Mutating a nanobody against a Sphingopyxis DUF6894 protein

The surface this nanobody covers on its target, a DUF6894 domain-containing protein from Sphingopyxis, spans helices, neighbouring loops and short stretches of strand. It is rich in aspartate and glutamate, with tyrosine, leucine and methionine among them. All structures and outcomes here come from a structure prediction model, not from measurement, and real binding may differ.

Target sequence: MPQYFFNTSNGSPHIDDAGMELPDISAARREAIRYGGSLLSDDPEMVMQDNGLRIDVVDEAGSRCFAVRVTIED

Starting nanobody: EVQLVESGGGLVQAGGSLRLSCAASGSFSHRLSQRWYRQAPGKQRELVASITLFGRTKYVDSVKGRFTISRDNAENTLYLQMNSLKPEDTAVYYCWDKVYLGGIAEYWGQGTQVTVSS

In silico complex, binder last:
Amino acid sequence: MPQYFFNTSNGSPHIDDAGMELPDISAARREAIRYGGSLLSDDPEMVMQDNGLRIDVVDEAGSRCFAVRVTIED
Amino acid sequence: EVQLVESGGGLVQAGGSLRLSCAASGSFSHRLSQRWYRQAPGKQRELVASITLFGRTKYVDSVKGRFTISRDNAENTLYLQMNSLKPEDTAVYYCWDKVYLGGIAEYWGQGTQVTVSS
Repeated sequence: MPQYFFNTSNGSPHIDDAGMELPDISAARREAIRYGGSLLSDDPEMVMQDNGLRIDVVDEAGSRCFAVRVTIED
Repeated sequence: EVQLVESGGGLVQAGGSLRLSCAASGSFSHRLSQRWYRQAPGKQRELVASITLFGRTKYVDSVKGRFTISRDNAENTLYLQMNSLKPEDTAVYYCWDKVYLGGIAEYWGQGTQVTVSS
């Protein structure tokens, strides 16, 4: 089963060195959204800074698959 | 799965210092936040300090300025530096980890006793 890594940032990166085995990229997208929602619920202050929240999802080869970004726009 | 083991507790005189450690095994790339709690005999468990994924900290008023929560991500270890200890700080101290593992999960350590004598 493919492995995906969920690297987070709000200006400072947090690298996922454990990853998660998921059946496909659609599953990885759902997990990234659910993980991002959990982070926002736990600490809403992370998106009130200039950089917002970003989750970069990469595969085992290190290639970027997609990103989830949450920001506040005025 | 995350397992948490506290250490560094013990008997110390009032005014002294202790450093608690919480070693965690398992994945930390899906961490949401970490906390220290304490429970004195006959009292409810109370929050002492918290730290978020990106390092924002909070403290209960009674320990502010005396206790410092910190984290070493490379060693998967959470710390609580306790200075200027008072007898009222006597309690079992617990680490707590909140993670995302296909859903929100919370893990507790077994606790470490801190006793502050006059």

Residues are numbered sequentially along each chain, not by an antibody scheme. Each round mutates the current lead, initially the starting nanobody, and only mutations from an improved design carry forward.

1. Q: What does S33Q/R56L, in CDR1 and CDR2, do? A: The pair is predicted to impair binding. Binder Q33 keeps the hydrogen bond to target D42, but L56 gives up arginine's salt bridge with target D43 and contact with E45, touching H14 instead. The nanobody shifts, and its L32 and F54 lose some packing. Removing a positive charge beside acidic residues is a plausible cause, though neither mutation is tested alone.

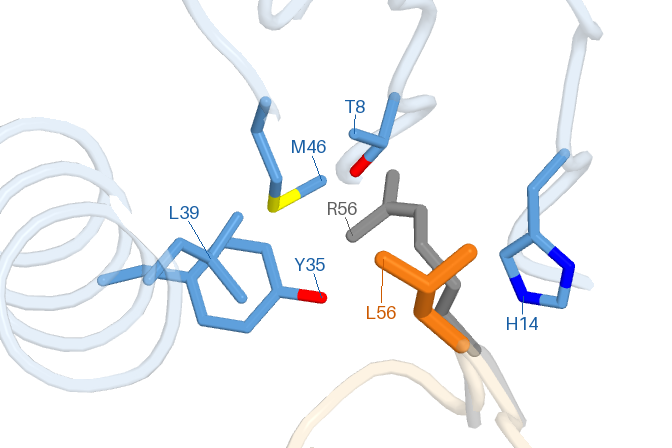
R56L near target H14, Y35 and L39, with the old binder overlaid on the new pose, the old side chain gray, the new one orange and target residues blue. Dashes in these pictures mark polar contacts in a single prediction; the discussion ignores those that don't recur across predictions.

2. Q: How does S27T in CDR1 fare? A: It is predicted to be harmless. Serine only grazes target A18, and threonine finds no steady partner, suggesting that this position lies at the fringe of the interface.

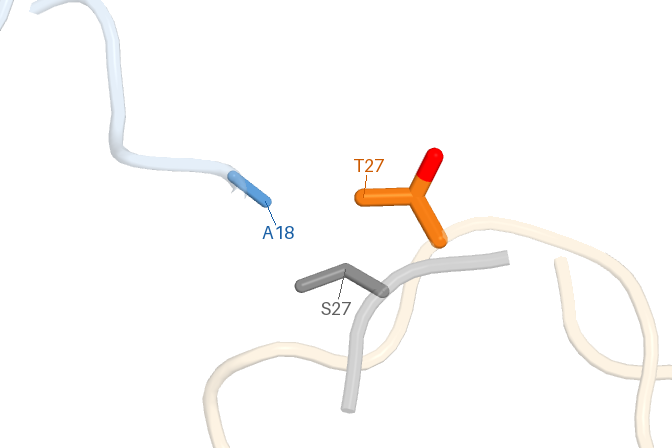
S27T beside target A18.

3. Q: What follows from K98R in CDR3? A: Predicted binding is about the same. Lysine and arginine both form a salt bridge with target D42, so either positive group seems to serve.

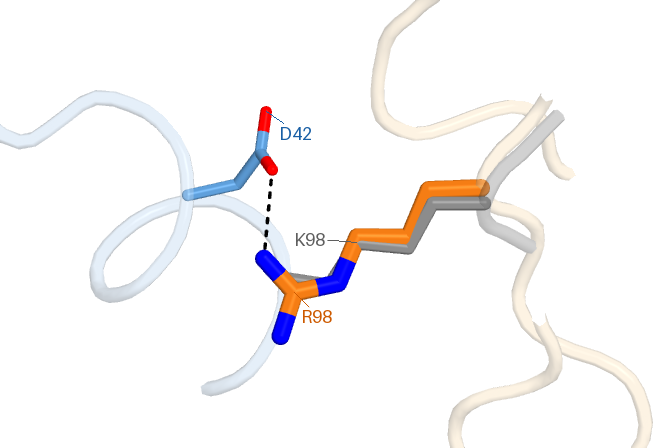
K98R beside target D42.

4. Q: What about Y100L, also in CDR3? A: This variant is predicted to bind more weakly. Tyrosine lies against the target's helical E31, R34 and Y35 and hydrogen-bonds to E31, whereas leucine reaches only Y35. The smaller side chain probably covers too little of the helix, even though binder F54 gains contact with target H14.

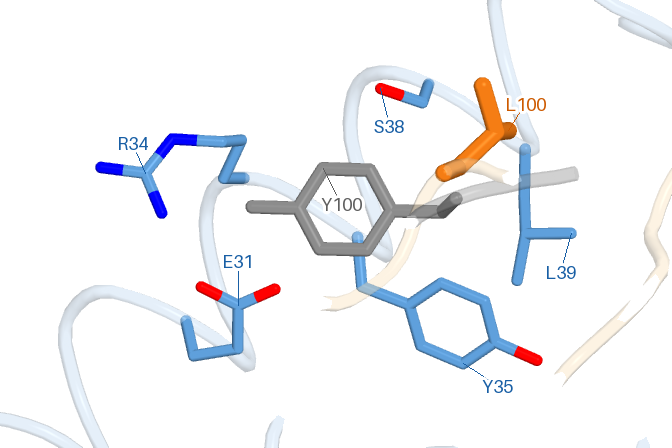
Y100L with target E31, R34 and Y35.

5. Q: What happens with T52Y in CDR2? A: It is predicted to improve binding. Threonine touches and hydrogen-bonds to target D43; tyrosine drops that bond but rests against both D42 and D43. The ring's broader surface may outweigh an exposed hydrogen bond, for which water competes. T52Y joins the current lead.

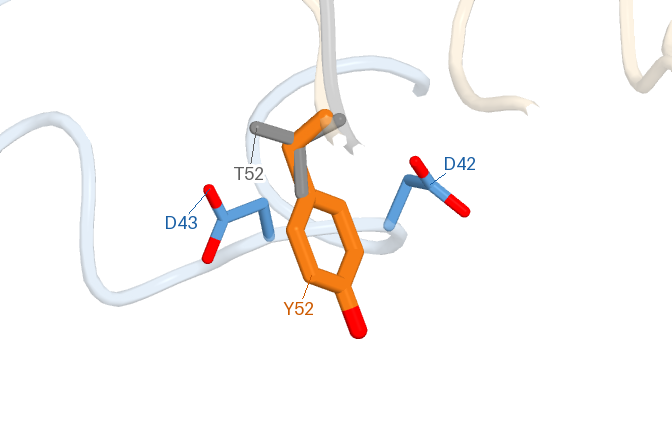
T52Y with target D42 and D43.

6. Q: How does L32W in CDR1 compare? A: It is predicted to be harmful. Leucine sits against target Y35, S38, L39 and D42. Tryptophan adds a hydrogen bond to Y35, but both it and binder Y52 lose contact with target D42. Its bulk may disturb the local fit.

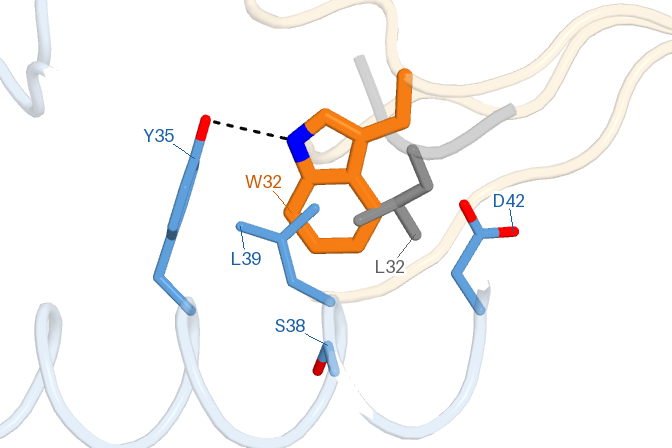
L32W among target Y35, S38, L39 and D42.

7. Q: What does Y100F do? A: The mutation is predicted to be harmless. Without the hydroxyl, the hydrogen bond to target E31 disappears, as do the contact with target M20 and the bond from binder H30 to target D16. Phenylalanine still covers target E31, R34, Y35 and S38. Set beside the leucine result, this suggests that the ring matters more than the hydroxyl.

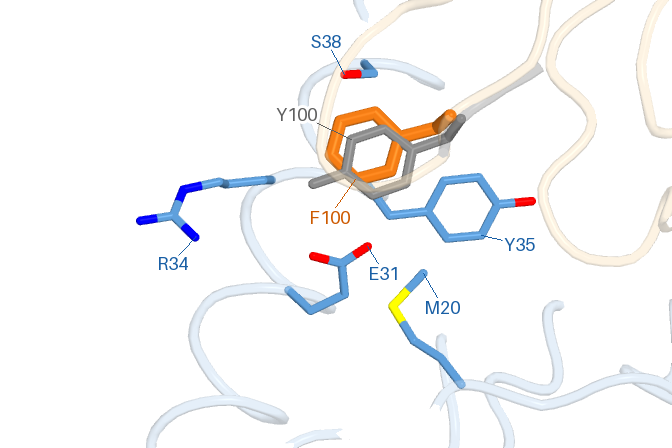
Y100F with target M20, E31, R34, Y35 and S38.

8. Q: What comes of H30R/L53K, in CDR1 and CDR2? A: This design is predicted to bind more tightly. Binder R30 turns histidine's hydrogen bond with target D16 into a salt bridge and bonds to the G19 backbone, while leaving M20. Binder K53 keeps leucine's contacts with target H14 and L39, reaches T8 and hydrogen-bonds to Y35. Binder F54 also meets target H14. Added positive charge may suit this acidic surface, but the credit cannot be divided. Both mutations carry forward.

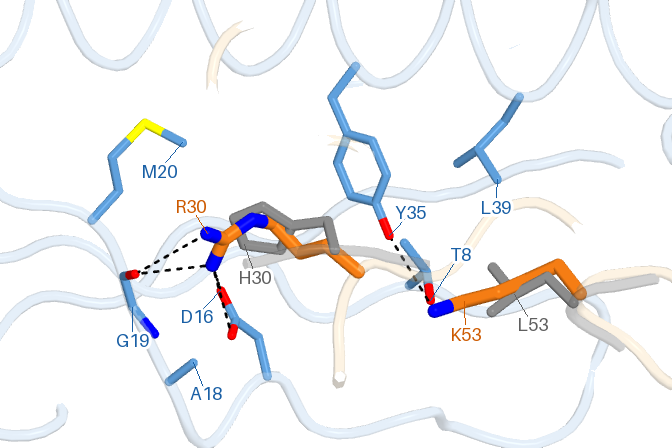
H30R/L53K with target T8, D16, G19, Y35 and L39.

9. Q: What is the effect of K53H? A: It is predicted to be helpful. Histidine stays against target H14 and L39 and hydrogen-bonds to T8 instead of Y35, while binder Y52 loses contact with target D42. Lysine's charge therefore seems unnecessary here, and a compact polar ring may fit better. The current lead takes on H53.

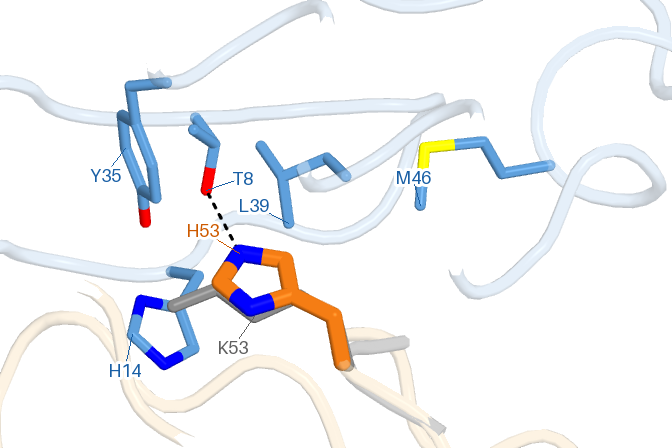
K53H with target T8, H14, Y35 and L39.

10. Q: How does R30Y/F54S, in CDR1 and CDR2, fare? A: Together they are predicted to impair binding. Binder Y30 hydrogen-bonds to target D16 and G19 but cannot form the salt bridge. At binder position 54, phenylalanine spans target T8, S9, N10, H14, M46 and L53, whereas serine merely brushes N10 and D43. Binder S29 also loses its hold on target D16 and A18. Any of these losses could contribute.

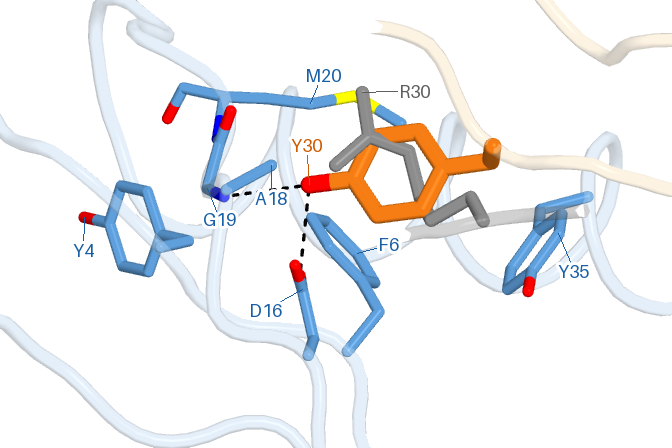
R30Y with target D16, G19, M20 and Y35.

11. Q: What happens with Y100R? A: The nanobody is predicted to bind far more weakly. Tyrosine contacts target M20, R34 and Y35 and bonds to E31, but the variant cannot be placed reliably, so no new contacts explain the result. Repulsion from target R34 is one possibility.

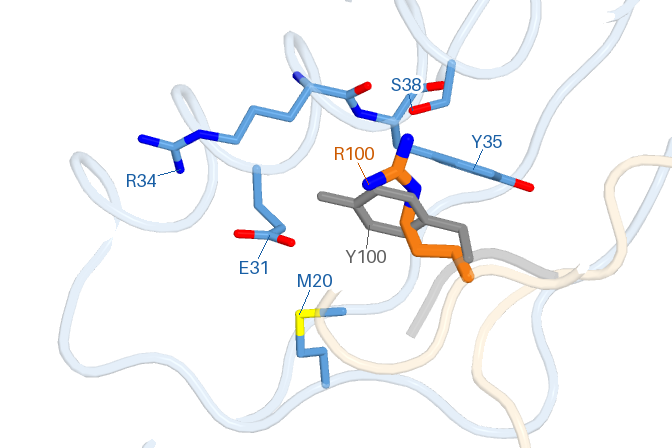
Y100R overlaid on the earlier design's pose, with target M20, E31, R34 and Y35.

12. Q: What about L32H/F54L? A: The combination is predicted to be harmful. Binder H32 retains leucine's partners and adds a hydrogen bond to target S38, but binder L54 no longer reaches target H14 or L53. Binder R30 loses its bond to target G19, and binder Y100 its packing against target M20 and R34. Either the smaller side chain at 54 or the cost of burying a polar one at 32 could be responsible.

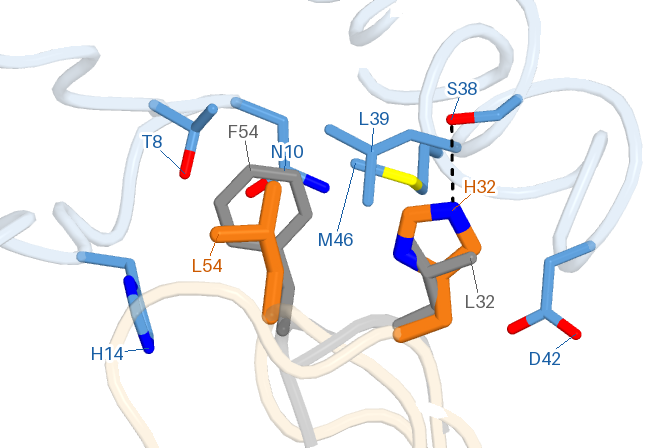
L32H/F54L with target H14, S38, L39 and M46.

13. Q: What does L32I/I104L, in CDR1 and CDR3, do? A: Predicted binding hardly changes. Binder I32 keeps target Y35, L39 and D42 but leaves S38, which binder position 104 touches before and after. Binder R30 gains target M20, while binder F54 loses target H14. Hydrophobic swaps of equal size seem tolerated.

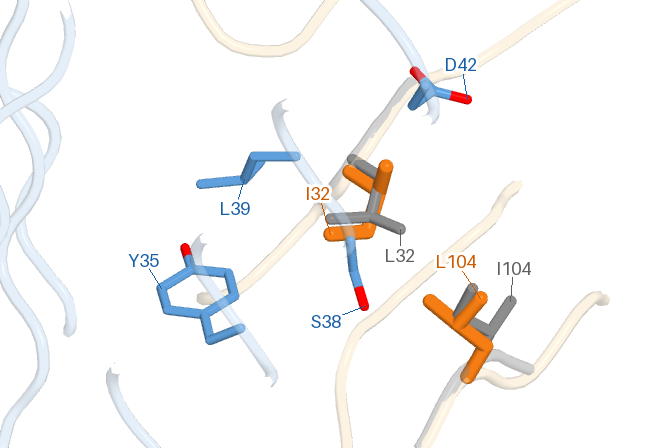
L32I/I104L with target Y35, S38, L39 and D42.

14. Q: How does F54Y/Y100M compare? A: It is predicted to impair binding severely. Binder Y54 gains a hydrogen bond to the backbone of target S9 but loses target H14 and L53. Binder M100 keeps target R34 and Y35 but loses M20 and the bond to E31. Losing the ring at 100 fits earlier rounds as an explanation, although F54Y may share the blame.

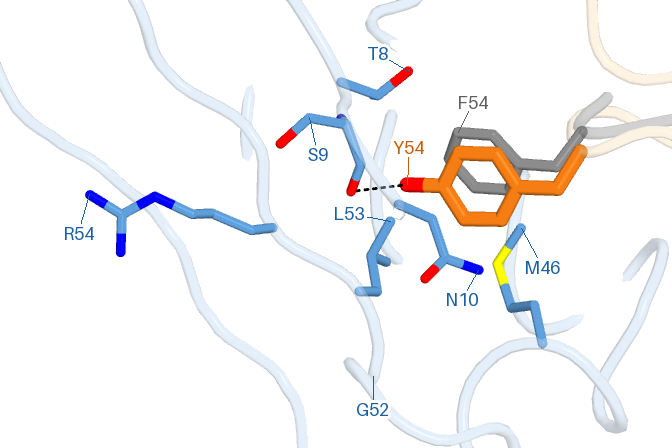
F54Y with target T8, S9, N10, M46 and L53.

15. Q: What follows from K98E/Y100L? A: The pair is predicted to be very harmful. Binder E98 loses the salt bridge with target D42 and only skims H14, while binder L100 leaves tyrosine's partners for target L39. The nanobody moves, and its S29 and R30 lose packing against target D16. Repulsion between the acidic side chains probably adds to the cost already seen for Y100L.

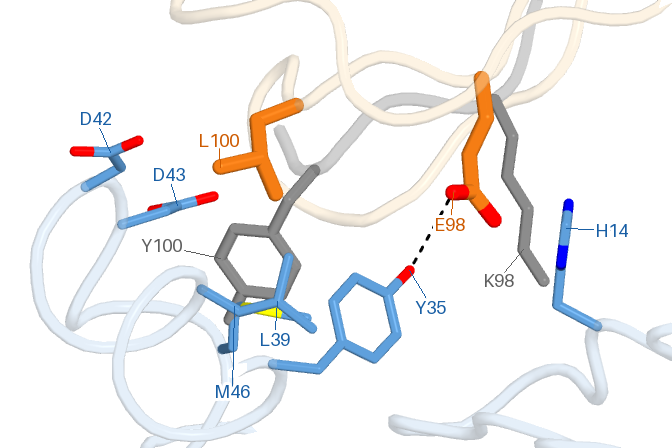
K98E/Y100L with target H14, L39 and D42, the old binder overlaid on the new pose.

16. Q: What is the effect of I104V? A: It is predicted to be harmless. Isoleucine rests on target S38 and the shorter valine scarcely reaches it, so this contact seems to contribute little.

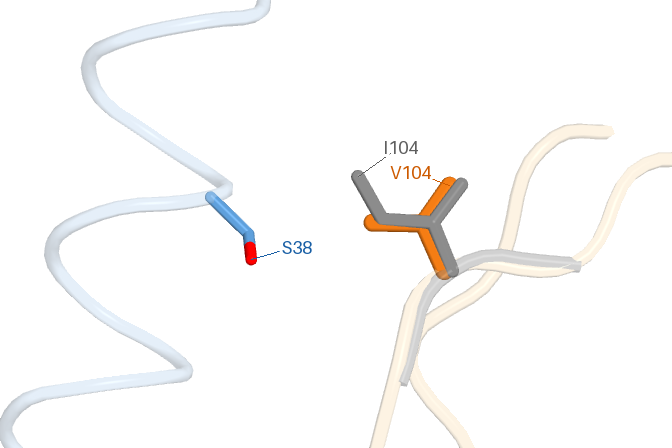
I104V beside target S38.

17. Q: What comes of S33R/F54L? A: This variant is predicted to bind more weakly. Binder R33 replaces serine's hydrogen bond to target D42 with a salt bridge, but binder L54 retains only target N10 and M46. Binder L32 loses target Y35, while binder H53 gains target M46. Lost packing may outweigh the new charge pair, or arginine may crowd its neighbours.

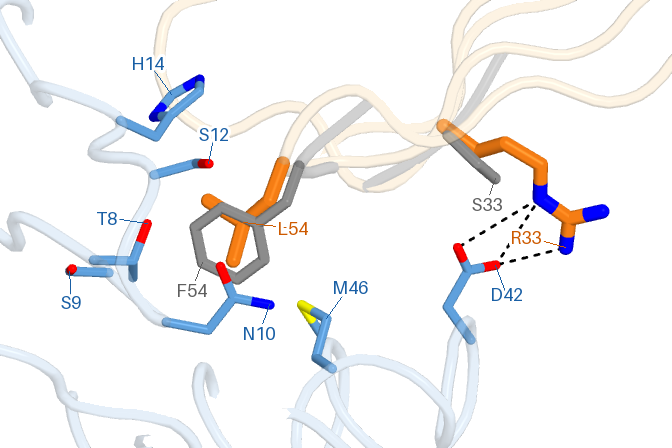
S33R/F54L with target T8, N10, H14, D42 and M46.

The best design is the one from round 9. It carries H30R/T52Y/L53H relative to the starting nanobody and is predicted to bind far more tightly, with a confidently modelled interface.

Final sequence: EVQLVESGGGLVQAGGSLRLSCAASGSFSRRLSQRWYRQAPGKQRELVASIYHFGRTKYVDSVKGRFTISRDNAENTLYLQMNSLKPEDTAVYYCWDKVYLGGIAEYWGQGTQVTVSS

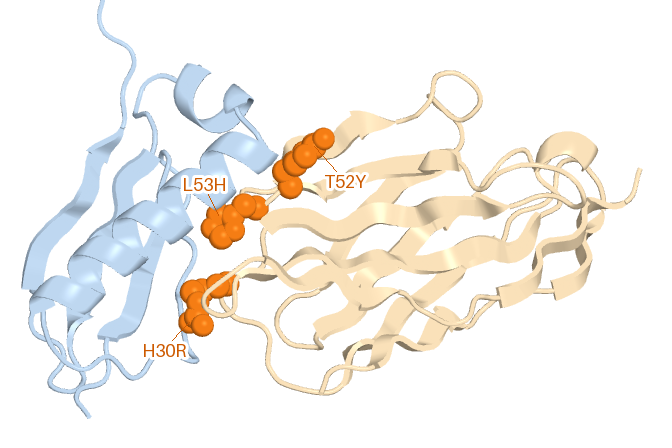
The final complex, with the target pale blue, the binder pale orange and side chains that differ from the start as orange spheres.

Against this target, the predictions favor positive charges placed beside particular acids: binder R30 at target D16, binder R56 at target D43, and lysine or arginine at binder position 98 facing target D42. The evidence for needing these charges comes from paired mutations. Binder S29 and S33 add hydrogen bonds to target D16 and D42, respectively.

They also favor rings: binder Y52 against target D43, binder H53 by target T8, H14 and L39, and tyrosine or phenylalanine at binder position 100 over target R34 and Y35. Binder F54 looks worth keeping by target N10 and M46, though it is never changed alone. Binder position 32 suits leucine or isoleucine, while 27 and 104 tolerate conservative changes.

The predictions argue against tryptophan at binder position 32, an acid at 98, a smaller side chain at 54 and a nonaromatic one at 100. An extra hydrogen bond or salt bridge is no assurance of tighter predicted binding when packing is lost along with it.